The target is a helicase-associated domain-containing protein from Sinomonas.

Target sequence: MDEAMRRYLSRQITGLDRMREPRDEEFAAAIVELEAFCEEGGGVPDWRSSDPVEASLGSWLEGQRDVERRGVLCEKRRALLEGVLGPRWVSPS

Starting binder sequence: SELEDGVRRARRARRIQLTIFPKMSKEEIEELIRLVKGDEKSLEKAREMLAKHSERVEELSEEDKDFVLDFLGSSVFRRLSHFTVSRFAKANAN

All structures and binding effects described here are predicted by computation rather than observed in experiments.

The first mutant makes two swaps, Arg79Ser and Arg87Met, and predicted affinity falls relative to the starting design, which is our reference. In binder helix 5, Arg79 lies against target Ala30 and forms a salt bridge with Glu33, whereas serine only grazes target Ala29. Binder Arg87 rests on target Phe37 and pairs with Glu40 and Asp51, whereas methionine meets target Val53. The binder also shifts. Removing positive charges from this acidic surface may be the cost, but this mutant cannot separate the swaps. Neither is kept.

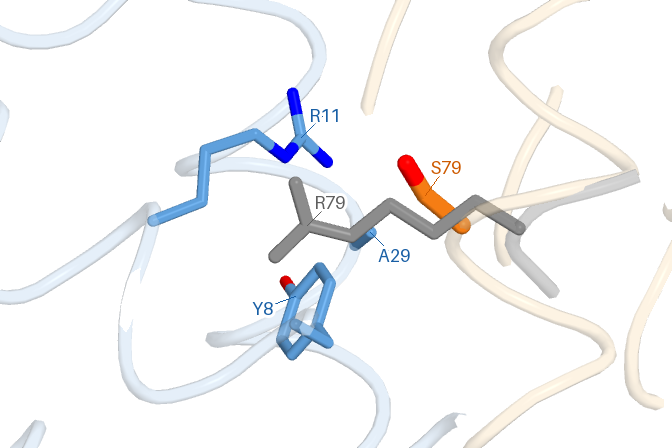
Arg79Ser near target Tyr8, Arg11 and Ala29, with the old binder overlaid on the new pose, the old side chain gray, the new one orange and target residues blue. These views use one predicted model apiece and draw its polar contacts as dashes; the description keeps to bonds found in a majority of the models.

Arg79Ser on its own also scores below the reference. Serine is too short and lacks the charge to replace the salt bridge to target Glu33, and it merely brushes target Ile13. The binder moves again, its Phe83 leaving target Ala36 and its Arg87 leaving target Phe37. In this background, Arg79 seems to help position helix 5, and it stays.

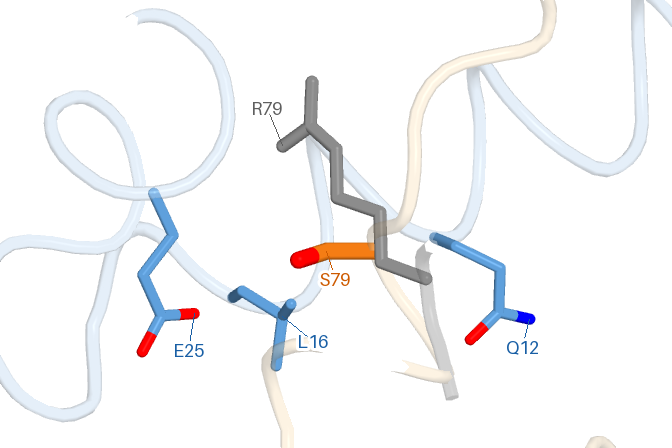
Arg79Ser with target Gln12, Leu16 and Glu25, the old binder overlaid on the new pose.

With Arg11Lys, predicted affinity is essentially unchanged. Like arginine, lysine at this position in binder helix 1 lies against target Val32 and forms a salt bridge with Glu35. Binder Arg14 loses its contact with target Ala36 at no evident cost. A long side chain with a positive tip appears sufficient at position 11, and the reference is retained.

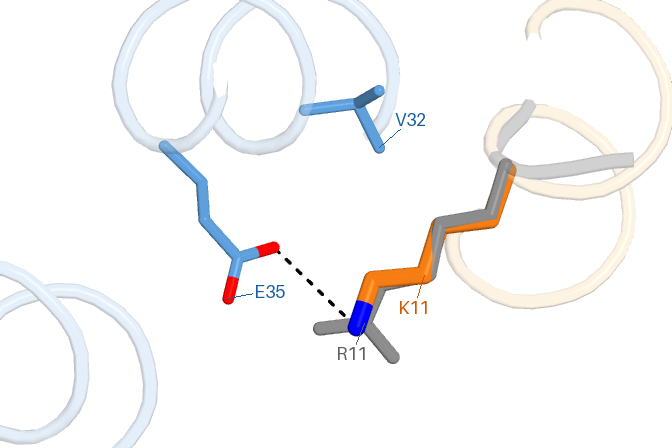
Arg11Lys beside target Val32 and Glu35.

The next mutant combines Leu3Glu and Val7Gly, and predicted affinity falls sharply. In the reference, binder Leu3 nestles among target Asp24, Phe27, Lys76, Arg77 and Leu80, while binder Val7 touches target Ala28 and Leu80. The mutant cannot be placed reliably, so its contacts are unknown. Glutamate would bring charge into a partly hydrophobic site, and glycine both removes a side chain and tends to destabilize helices. Either could be responsible, and both are dropped.

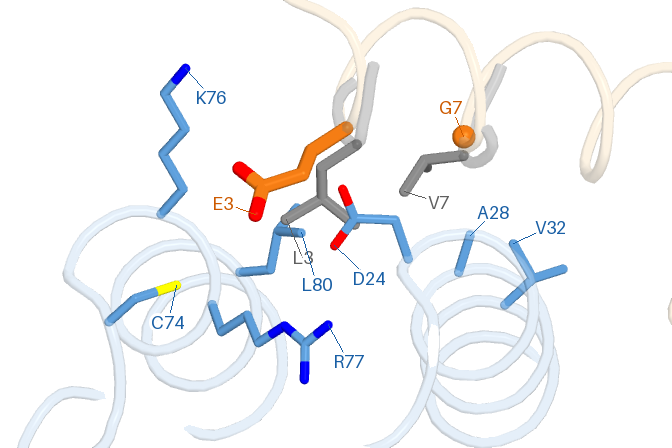
Leu3Glu and Val7Gly overlaid on the earlier pose, with target Asp24, Ala28, Val32, Lys76, Arg77 and Leu80.

Leu80Met is expected to reduce affinity. Binder Leu80 sits against target Ala29, and methionine keeps that contact while also reaching target Glu33. However, the binder repositions, separating its Arg79 from target Ala30 and its Phe83 from target Ala36. The longer side chain may gain its contact at the expense of its neighbors in helix 5. Leucine stays.

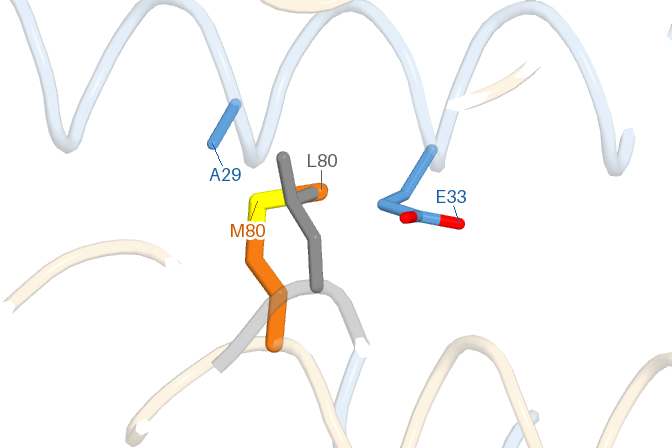
Leu80Met with target Ala29 and Glu33, the old binder overlaid on the new pose.

When Val7Ile and Arg87Met are made together, predicted affinity rises. Isoleucine preserves valine's contacts with target Ala28 and Leu80 and, being one carbon larger, also reaches Ile31. Methionine gives up arginine's salt bridges to target Glu40 and Asp51 but lies along Phe37 and Glu40. Binder Arg14 also loses touch with target Val32. Fuller hydrophobic packing plausibly outweighs these losses, although neither swap can be credited alone. This mutant becomes the reference.

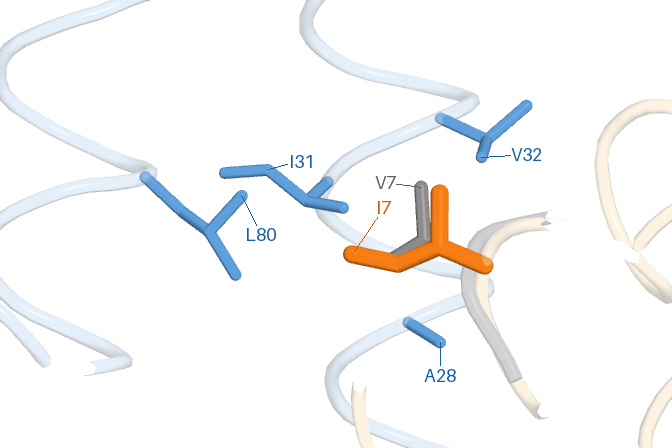
Val7Ile among target Ala28, Ile31, Val32 and Leu80.

Ser75Arg scores below the new reference. Ser75, in a binder loop, makes only glancing contact with target Glu26. Arginine could in principle pair with that acid, yet it finds no stable partner on the target. A nearby opposite charge does not guarantee a salt bridge. The contacts do little to explain the decline, and serine is kept.

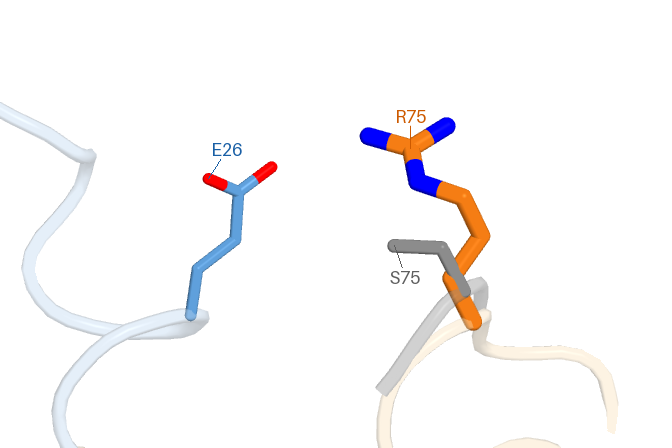
Ser75Arg near target Glu26.

For Leu3Asn with Phe83His, predicted affinity decreases greatly. In the reference, binder Leu3 contacts target Asp24, Phe27, Ala28, Lys76 and Leu80, and binder Phe83 covers target Glu33, Ala36 and Val53. No dependable bound arrangement emerges for the mutant. Both swaps make a well-packed hydrophobic side chain more polar, and polar groups are costly to bury without hydrogen-bond partners. That is a likely cause, though each swap's share is unknown. Neither is carried forward.

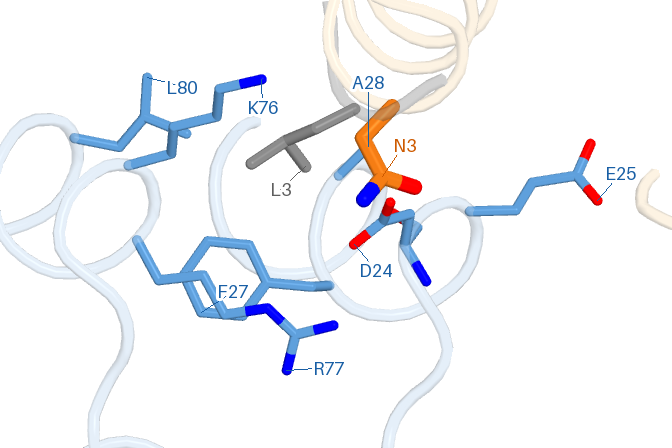
Leu3Asn overlaid on the earlier pose, with target Asp24, Phe27, Ala28, Lys76 and Leu80.

Ala93Pro is expected to enhance affinity. The position lies in a loop near the binder's C terminus, where neither residue makes lasting contact with the target. Elsewhere, binder Val76 gains a contact with target Glu26. Proline restricts the backbone and might act indirectly, but the contacts establish no mechanism. The swap joins Val7Ile and Arg87Met in the reference.

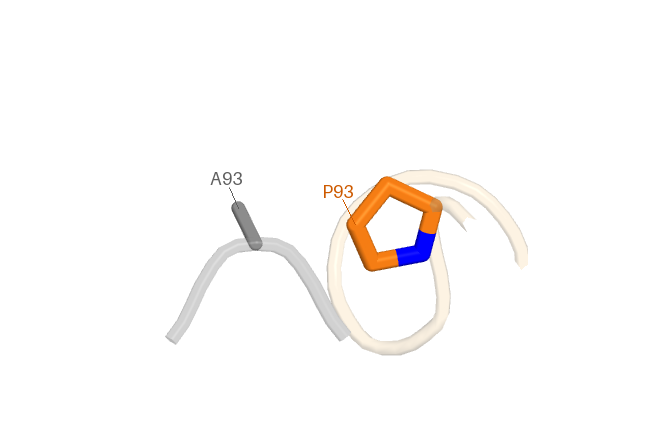
Ala93Pro, with the old binder overlaid on the new pose and no target residue close enough to draw.

Next come Ser1Ile and Glu4Leu, and predicted affinity falls. Binder Ser1 only skims target Lys76, and binder Glu4 has no consistent partner. Neither replacement engages the target, although binder Phe77 picks up contacts with target Glu25 and Ala29. The cause is unclear, but the swaps may expose hydrophobic surface or remove polar residues that suit the start of a helix. Both are discarded.

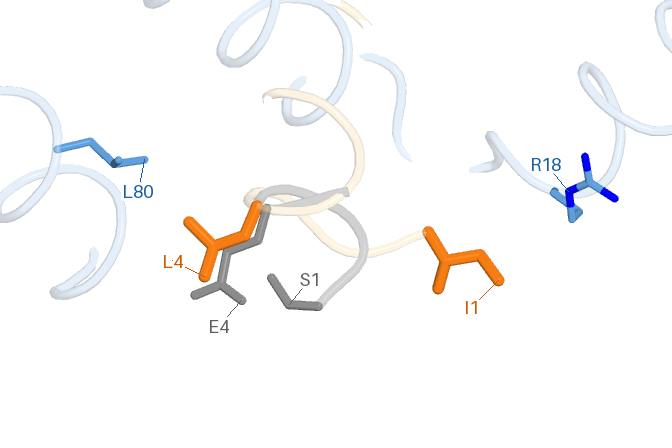
Ser1Ile and Glu4Leu with target Arg18 and Leu80, the old binder overlaid on the new pose.

Met87Phe scores far below the reference. Binder Met87 lies against both target Phe37 and Glu40, while phenylalanine retains only Glu40. Arginine and methionine can each reach Phe37, which suggests that a long, flexible chain fits here where a rigid ring does not. Hydrophobicity alone is apparently not enough, and methionine remains.

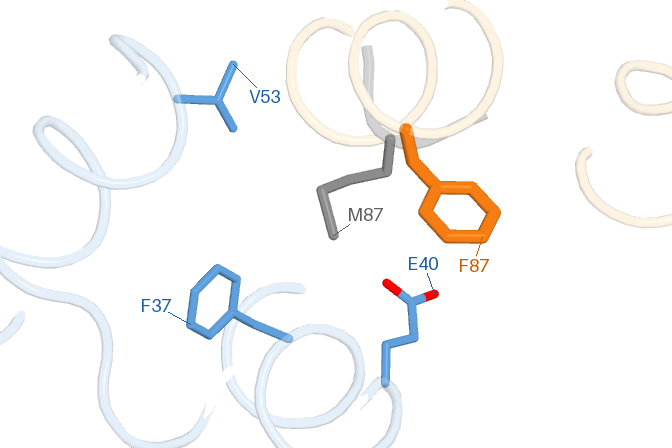
Met87Phe beside target Phe37, Glu40 and Val53.

Together, Glu2Gln and Arg9Glu are expected to reduce affinity substantially. Binder Glu2 sits against the like-charged target Asp24, and glutamine keeps that contact without the repulsion. Binder Arg9 lightly touches target Glu25, whereas glutamate holds no contact. Reversing a positive charge near this acidic stretch could outweigh any relief at position 2, but the swaps are not tested separately. The reference stands.

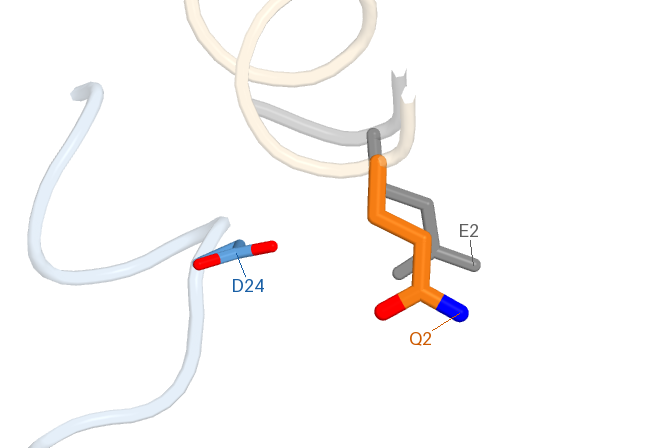
Glu2Gln next to target Asp24.

With Ala10Ile and Arg79Lys, predicted affinity falls steeply. Binder Ala10 touches only target Val32, and isoleucine adds Ala28 and Ala29. Lysine preserves the salt bridge to target Glu33 but loses arginine's packing against Ala30 and Glu33. Farther away, binder Leu3, Val76 and Phe83 part from target Lys76, Glu26 and Phe37, respectively. Extra bulk at position 10 may wedge the surfaces apart, or lysine may support helix 5 less well. Neither swap is kept.

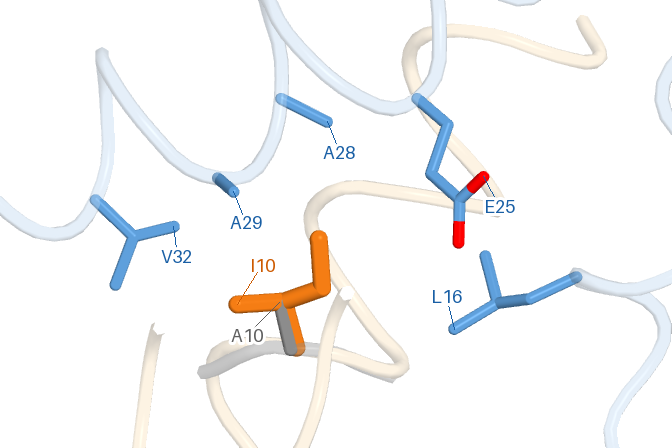
Ala10Ile with target Ala28, Ala29 and Val32, the old binder overlaid on the new pose.

The next swap is Glu48Ile, and predicted affinity increases. Glu48, in binder helix 3, has no settled contact with the target, and isoleucine just reaches target Met5. Meanwhile, binder Arg79 gains a salt bridge to target Glu26. The direct contact is so light that the benefit may be indirect, perhaps through a small adjustment in how the binder sits. This mutant is the new reference.

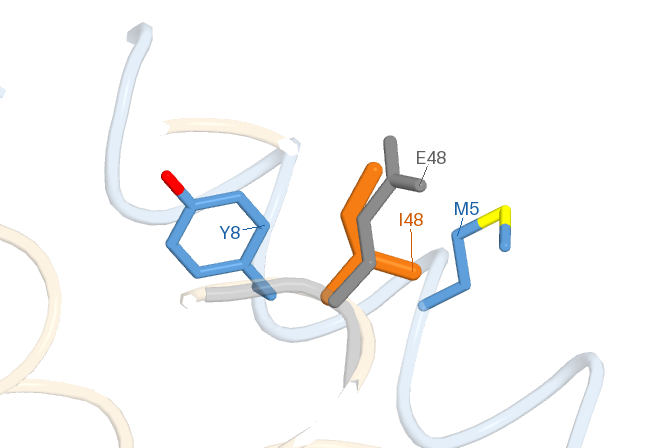
Glu48Ile with target Met5 and Tyr8, the old binder overlaid on the new pose.

Asp66Glu leaves predicted affinity about the same. Asp66, in binder helix 4, forms salt bridges with target Arg7 and Arg11, while the longer glutamate only grazes them. The retained negative charge may still attract these arginines, or the bridges may contribute little, as is common for ion pairs exposed to water. Aspartate stays.

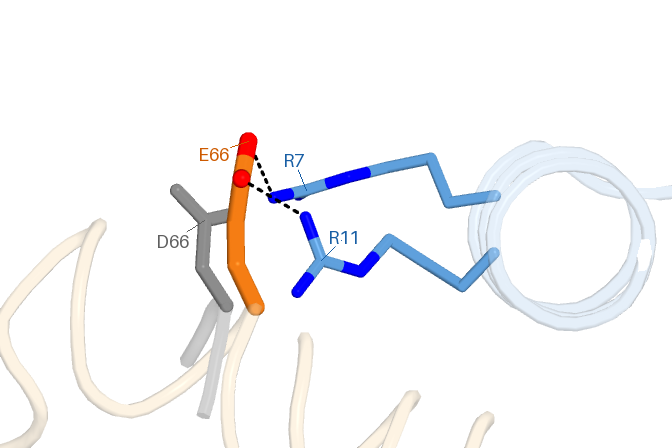
Asp66Glu facing target Arg7 and Arg11.

His82Glu scores roughly level with the reference. His82, in binder helix 5, has only marginal contact with target Val53, and glutamate has none that persists. With so little to lose, the position seems tolerant even of a new charge. The swap is not adopted.

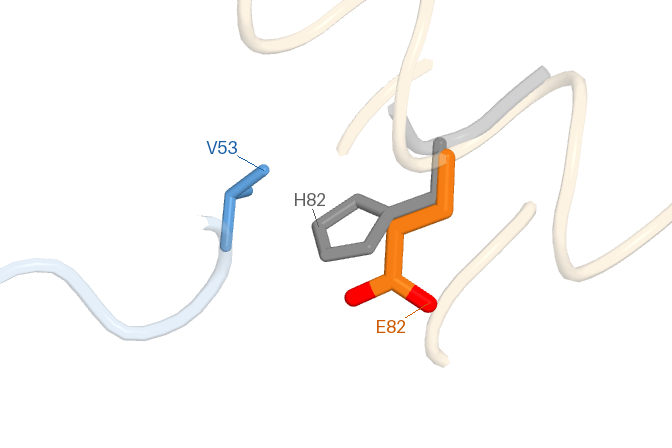
His82Glu near target Val53.

Combining Ile48Glu with Arg79Ser produces little change in predicted affinity. The restored glutamate lies against target Met5, so that contact does not require isoleucine. Serine barely reaches target Glu33, giving up arginine's salt bridges to Glu26 and Glu33 and its packing against Ala29 and Ala30. Binder Ala10 gains a contact with target Ala29. Earlier mutants suggest that each swap should be costly, and the contacts do not explain why the pair is tolerated. Effects from different backgrounds evidently need not add up. The reference keeps Ile48 and Arg79.

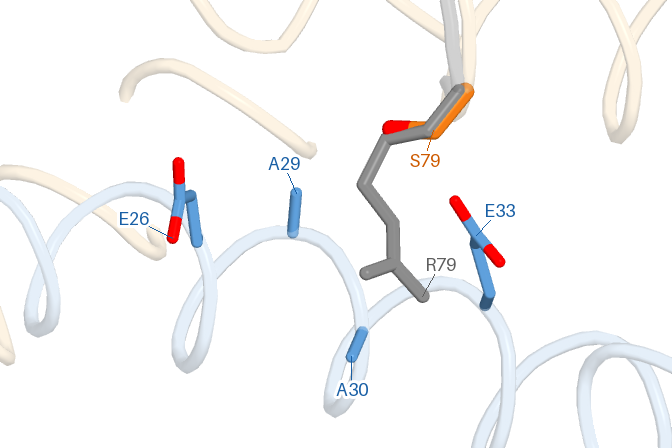
Arg79Ser with target Glu26, Ala29, Ala30 and Glu33.

With Arg47Met, predicted affinity decreases sharply. Arg47, in binder helix 3, rests against target Tyr8, whereas methionine finds no lasting contact. Binder Arg79 also loses its salt bridge to target Glu26, while gaining packing against Glu33. Arginine's flat, positive end group interacts well with aromatic rings, which may be why a neutral chain cannot stand in for it. Arginine is retained.

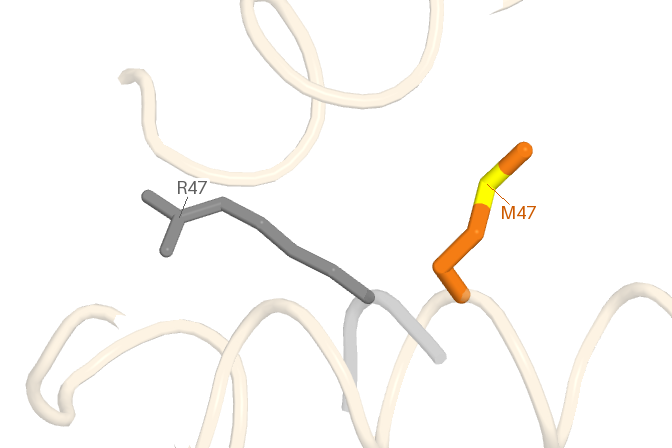
Arg47Met, with the old binder overlaid on the new pose and no target residue near enough to draw.

The best design overall is the reference established by Glu48Ile, which also carries Val7Ile, Arg87Met and Ala93Pro. It scores far above the starting design, and its interface is modelled with confidence.

Final binder sequence: SELEDGIRRARRARRIQLTIFPKMSKEEIEELIRLVKGDEKSLEKARIMLAKHSERVEELSEEDKDFVLDFLGSSVFRRLSHFTVSMFAKANPN

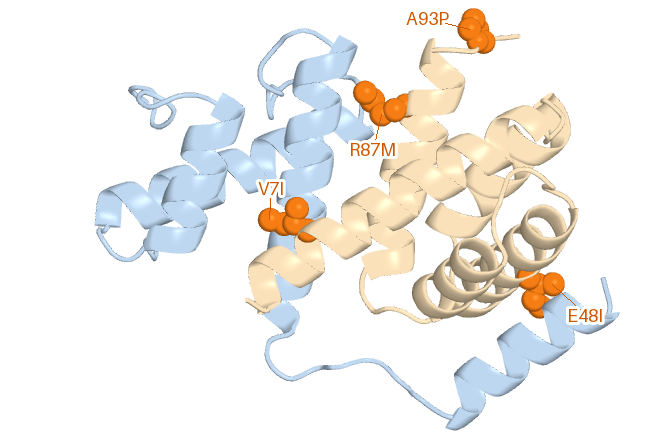
The whole final complex, with the target pale blue, the binder pale orange and the side chains that differ from the start shown as orange spheres.

Against this target, the predictions favor hydrophobic packing from binder helices 1 and 5. In helix 1, Leu3 and Ile7 cover the patch around target Phe27, Ala28 and Leu80, and the small Ala10 meets target Val32. In helix 5, leucine is preferred over methionine at 80, Phe83 spans target Ala36, Phe37 and Val53, and a flexible methionine at 87 reaches target Phe37.

Around this packing, the favored design offers positive side chains to the target's acids. Binder Arg9, Arg11, Arg14 and Lys90 pair with target Glu25, Glu35, Glu40 and Asp51, respectively, and lysine serves about equally at 11. Binder Arg79 bridges target Glu26 and Glu33, though its importance depends on the background. On the target's N-terminal helix, Tyr8 is best met by binder Arg47, and target Arg7 and Arg11 face binder acids such as Asp66. Binder Ile48 and Pro93 are also favored despite little or no direct contact.

The predictions argue against phenylalanine at binder position 87, methionine at 47 and arginine at 75. Less certainly, because the evidence comes from paired swaps, they disfavor polar residues at 3 and 83, glycine at 7, an acid at 9, bulk at 10 and hydrophobic residues at 1 and 4.